The binder covers a patch of β-strands and adjoining loops on a lipoyl-binding domain-containing protein from Planctomycetota, a surface where charged side chains lie among hydrophobic ones. It is a 93-residue minibinder that meets this patch mainly through helix 4. All structures and binding effects here are model predictions, and experiments might show otherwise.

Target sequence: MIKEIKMPDVGTTVESVILIKWLKKEGEQVKRGESICEVQTDKANVEIESIASGVLLKQIVAEDSEISVGTIIAYIGEPGESIPK

Starting binder: NRLVRELRRFFRSRLYRRIKRLIREFKREGLRLPRRFLREFKRLKRELRRVKDYFEALVDGVPPEREIEDLLDEIMYLYQEVKIRIKILKDNQ

Each round makes one or two swaps in the incumbent, the best design so far.

## Round 1: positions 56 and 92

What comes of E to I at position 56 with N to D at position 92?

The pair is predicted to be neutral and is not kept. In helix 3, I56 trades a salt bridge to target R32 for packing against it. In helix 4, D92 gives up a hydrogen bond to the backbone of target K43. Neither polar contact seems indispensable.

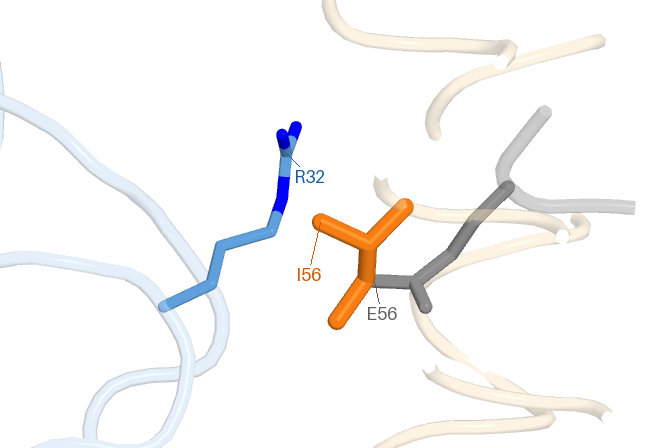
E to I at position 56, with the old side chain gray, the new one orange and target R32 blue. Here and below, any dashes link polar atoms that lie close in one sampled model; the text follows the consensus of the predictions, so the two can differ.

## Round 2: position 56

What about E to K at position 56?

Predicted binding is far weaker. The salt bridge to target R32 disappears, and lysine finds no lasting partner. Since isoleucine is tolerated here, the likely trouble is repulsion between two positive charges, more than the missing bridge.

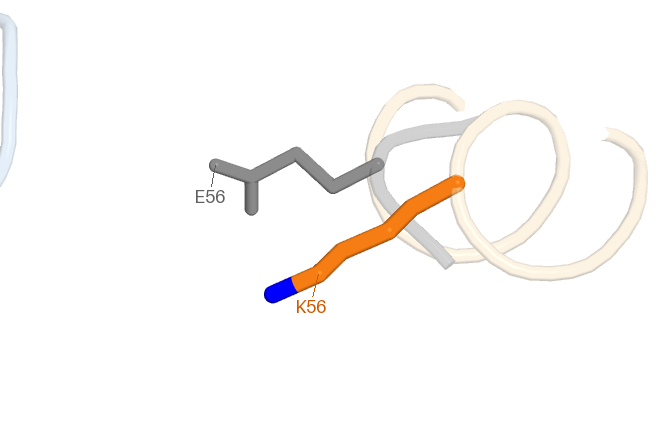
E to K at position 56, with the old binder overlaid on the new pose.

## Round 3: positions 81 and 83

How does helix 4 take E to Q at position 81 and K to D at position 83?

The result is a much poorer predicted binder. Q81 removes a negative charge beside target D9 but now only grazes that residue, while D83 replaces a salt bridge to target E49 with like charges. Packing on target K6 and V46 also diminishes. The charge reversal is a plausible cause, though it is not tested alone.

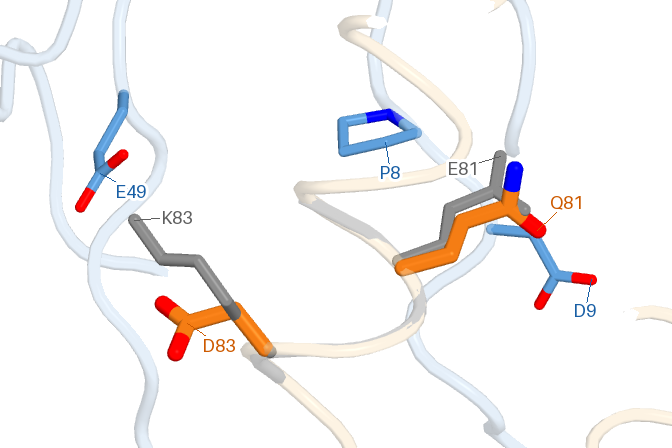
E to Q at position 81 and K to D at position 83, with target P8, D9 and E49.

## Round 4: position 87

What does K to Y at position 87 do?

It is predicted to be strongly deleterious. This helix 4 lysine rests against target V46. Tyrosine keeps that contact and adds target A44, but binder N92 loses its hydrogen bond to target K43. The bulky ring may disturb how the end of the helix sits.

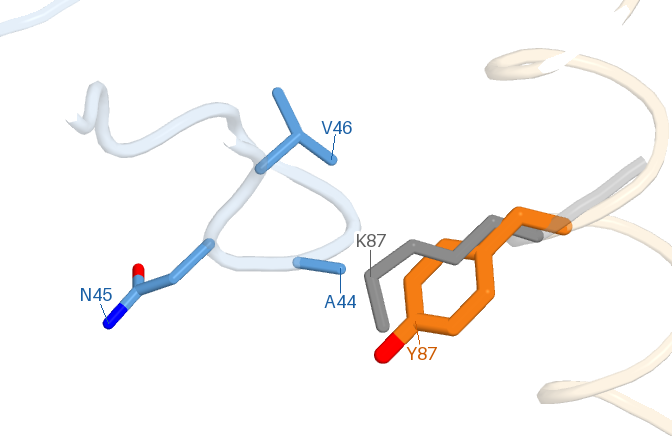
K to Y at position 87, with target A44, N45 and V46.

## Round 5: position 25

Does E to R at position 25 matter?

Predicted binding is about the same, and the incumbent stays. Neither side chain at this helix 2 site holds a contact with the target, which probably explains why reversing the charge is tolerated.

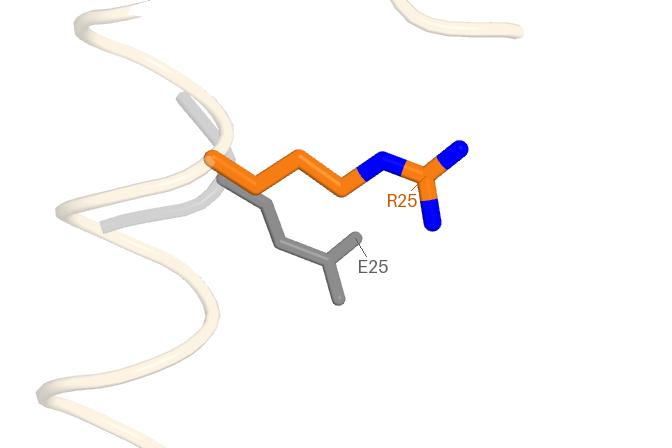
E to R at position 25 of the binder.

## Round 6: position 61

What follows from G to S at position 61?

The design is a better predicted binder and becomes the incumbent. Neither residue at this helix 3 site engages the target. Elsewhere, binder Y77 gains packing on target P8 while binder I84 loses it on target V46. These shifts do not clearly explain the gain.

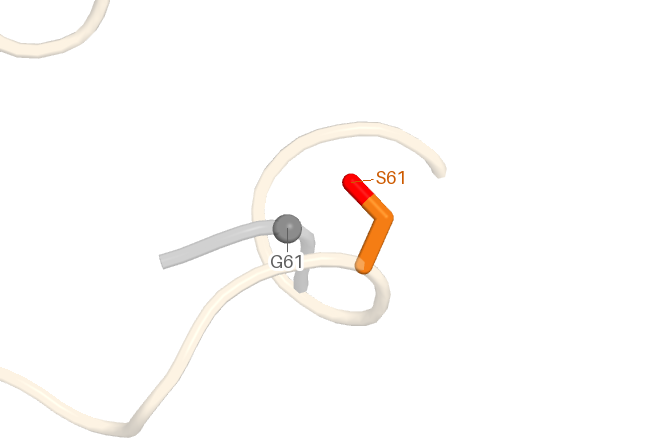
G to S at position 61 of the binder.

## Round 7: position 22

How does L to A at position 22 fare?

The swap is predicted to be neutral and is left behind. This helix 2 position has no stable contact with the target before or after. Binder K87 stops packing against target V46, at no evident cost.

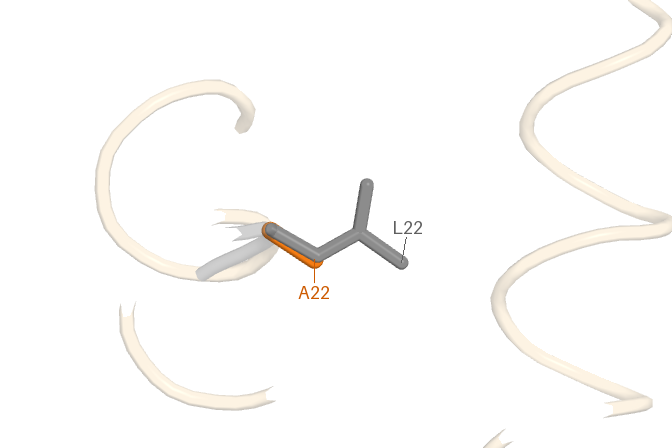
L to A at position 22 of the binder.

## Round 8: positions 14 and 27

What happens in helix 2 with R to P at position 14 and K to R at position 27?

This design is more likely to bind, by the model, and both swaps carry forward. Position 14 remains outside the interface. K27 forms a salt bridge with target D9, whereas R27 only brushes target D9 and E15. Binder L31 gains packing on target K43, but the contacts offer no clear explanation, and neither swap can be credited alone.

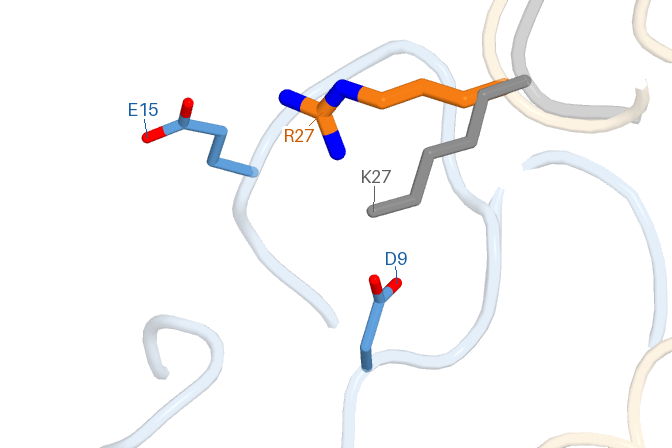
K to R at position 27, with target D9 and E15.

## Round 9: position 87

What is the effect of K to M at position 87?

Predicted binding is weaker. Like tyrosine, methionine reaches target A44 as well as V46, and binder N92 again loses its hydrogen bond. Binder F26 replaces L31 against target K43. Both substitutes suggest that lysine's flexible chain and charged tip suit this strand better than extra hydrophobic contact does.

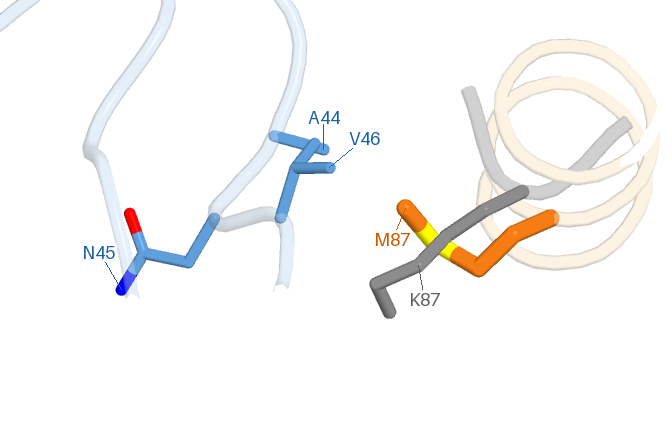
K to M at position 87, with target A44, N45 and V46.

## Round 10: positions 72 and 80

Where do L to P at position 72 and Q to F at position 80 lead?

The design is far less likely to bind, by the model. In the incumbent, L72 grazes target R32 and Q80 hydrogen-bonds to the backbone of target E49. The variant cannot be placed reliably on the target, so its contacts are unknown. Proline may disrupt helix 4, and phenylalanine's side chain cannot make that bond, so either could contribute.

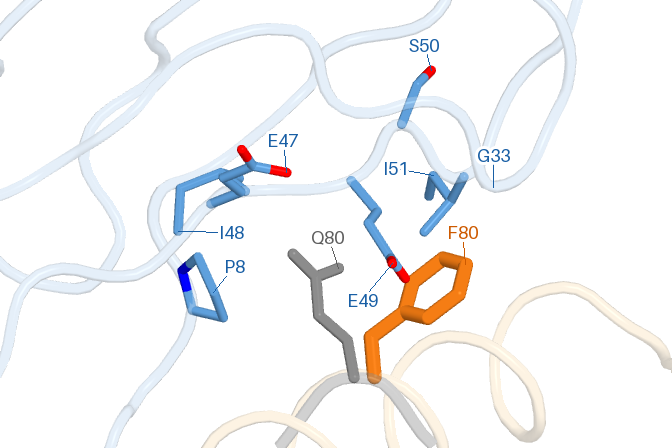
Q to F at position 80, with target residues including E47, I48 and E49.

## Round 11: positions 72 and 80

And L to Y at position 72 with Q to E at position 80?

This version is expected to be a weaker binder. Y72, like leucine, hardly reaches target R32. E80 retains the backbone bond and packing at target E49 but brings a negative charge beside it, which may be unfavorable. Packing on target P8, G11 and V46 is also lost.

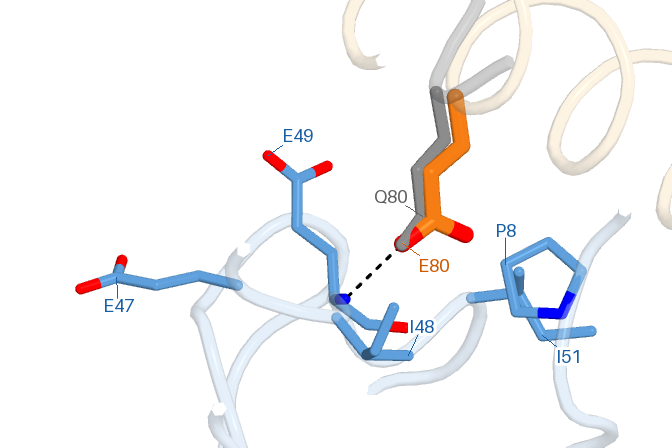
Q to E at position 80, with target residues including P8, E47 and E49.

## Round 12: positions 76 and 87

How do M to K at position 76 and K to S at position 87 turn out?

Together they are predicted to be deleterious. M76 in helix 4 lies against target R32 and I51. Lysine keeps the I51 packing and bonds to its backbone, but puts a positive charge near R32. The short S87 loses hold of target V46. Either change could account for the decline.

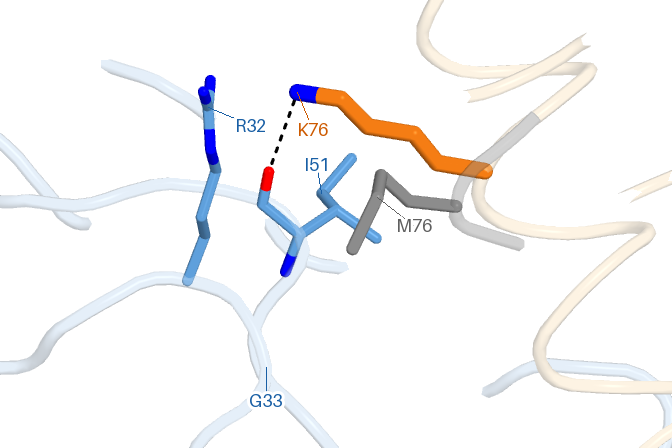
M to K at position 76, with target R32, G33 and I51.

## Round 13: positions 72 and 76

What about L to K at position 72 with M to A at position 76?

Predicted binding is essentially unchanged, so the incumbent stands. K72 brings like charge near target K3 and R32, and A76 keeps contact with target I51 while losing R32. The contacts do not explain this tolerance, but methionine's full length appears dispensable in this pairing.

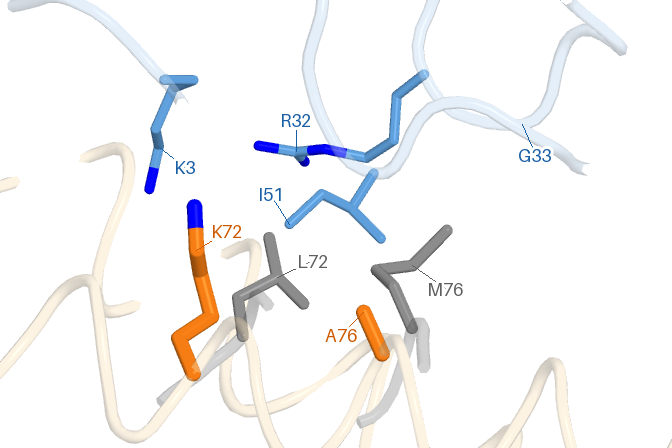
M to A at position 76 and L to K at position 72, with target K3, R32, G33 and I51.

## Round 14: position 81

What does E to Y at position 81 bring?

It gives a poorer predicted binder. Tyrosine still lies against target D9 and removes the like-charge pairing. Binder D91 gains packing on target A44, but binder F26 and Y77 lose theirs on target G11 and P8. Accommodating the ring may cost more than the charge relief returns.

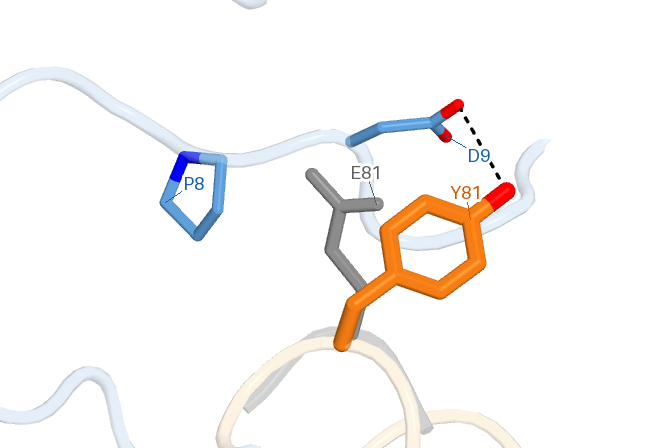
E to Y at position 81, with target P8 and D9.

## Round 15: position 80

Does Q to N at position 80 make a difference?

Yes, predicted binding is weaker. Asparagine keeps both the backbone bond and the packing at target E49. Binder K83 now packs there too, while binder E81 loses contact with target D9. A side chain one carbon shorter may need a shift of the helix to make the same bond.

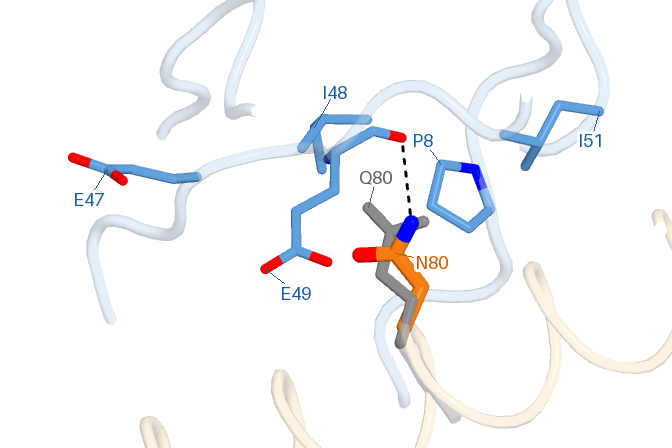
Q to N at position 80, with target residues including E47, I48 and E49.

## Round 16: positions 23 and 72

What results from I to F at position 23 and L to F at position 72?

The design is expected to be a stronger binder and takes over as incumbent. Position 23 in helix 2 stays off the interface, while F72 lies against target R32, which leucine only skims. Aromatic rings pair well with arginine, a possible reason for the gain, though the swaps are not separated. Binder R27 and E81 also gain hydrogen bonds to the backbone of target T12 and D9, respectively.

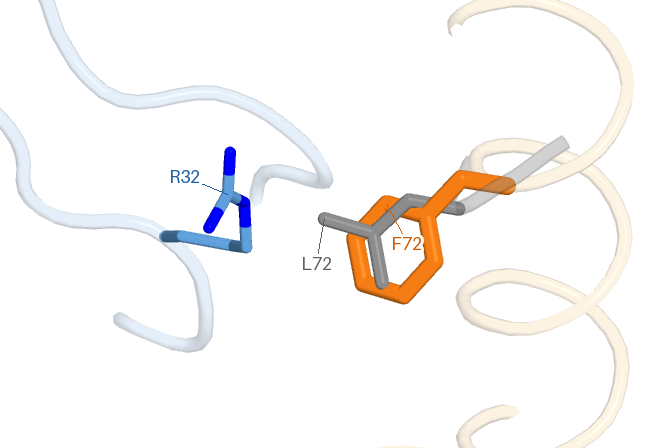
L to F at position 72, with target R32.

## Round 17: positions 27 and 85

How do R to Y at position 27 and R to I at position 85 fare?

They make the design less likely to bind, by the model. In the incumbent, both arginines form salt bridges with target D9 and hydrogen-bond to the backbone of its loop. Y27 instead leans on target V10 and G11, and I85 in helix 4 has no lasting contact. Packing probably cannot replace that polar network.

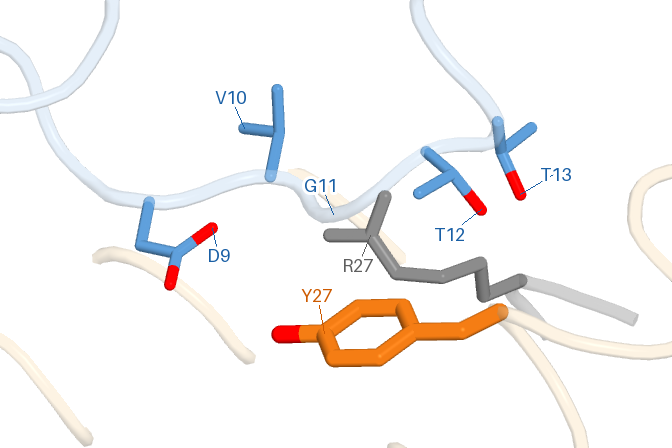
R to Y at position 27, with target D9, V10, G11, T12 and T13.

## What does this target want from a binder?

The best design comes from round 16 and is a far better predicted binder than the start. It carries R to P at position 14, I to F at position 23, K to R at position 27, G to S at position 61 and L to F at position 72.

Final binder: NRLVRELRRFFRSPLYRRIKRLFREFRREGLRLPRRFLREFKRLKRELRRVKDYFEALVDSVPPEREIEDLFDEIMYLYQEVKIRIKILKDNQ

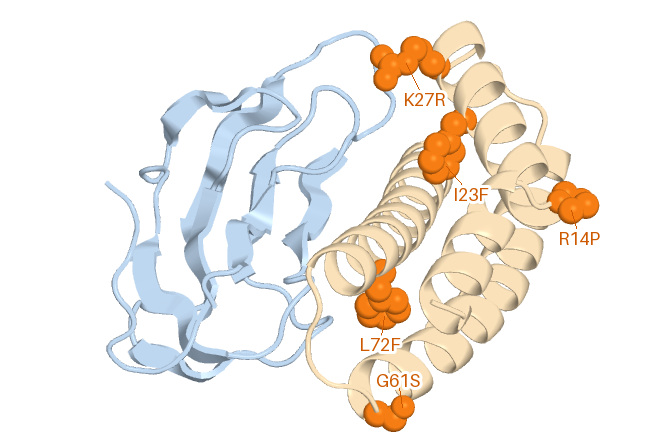
The final complex, with the target pale blue, the binder pale orange and side chains that differ from the start as orange spheres.

The predictions favor a helix laid across the target's strands, with charges matched locally. Acidic binder residues meet target R32 (E56, D60) and target K3 (E69, D73), while basic ones meet target D9 (R27, R85) and target E49 (K83). Between them, binder M76 and Y77 cover target I51, and binder I84 covers target P8 and V10.

They also favor glutamine at binder position 80 for the backbone of target E49, and lysine at 87, which in the final design rests on target V46 and bonds to the backbone of N45. Phenylalanine at 72 is favored in company with F23, and serine at 61 is favored without a direct contact.

The choices to avoid are lysine at 56, asparagine at 80, tyrosine at 81, and tyrosine or methionine at 87. Paired swaps argue less directly against acids at 80 or 83, lysine at 76, proline within helix 4, and removing both arginines that hold target D9.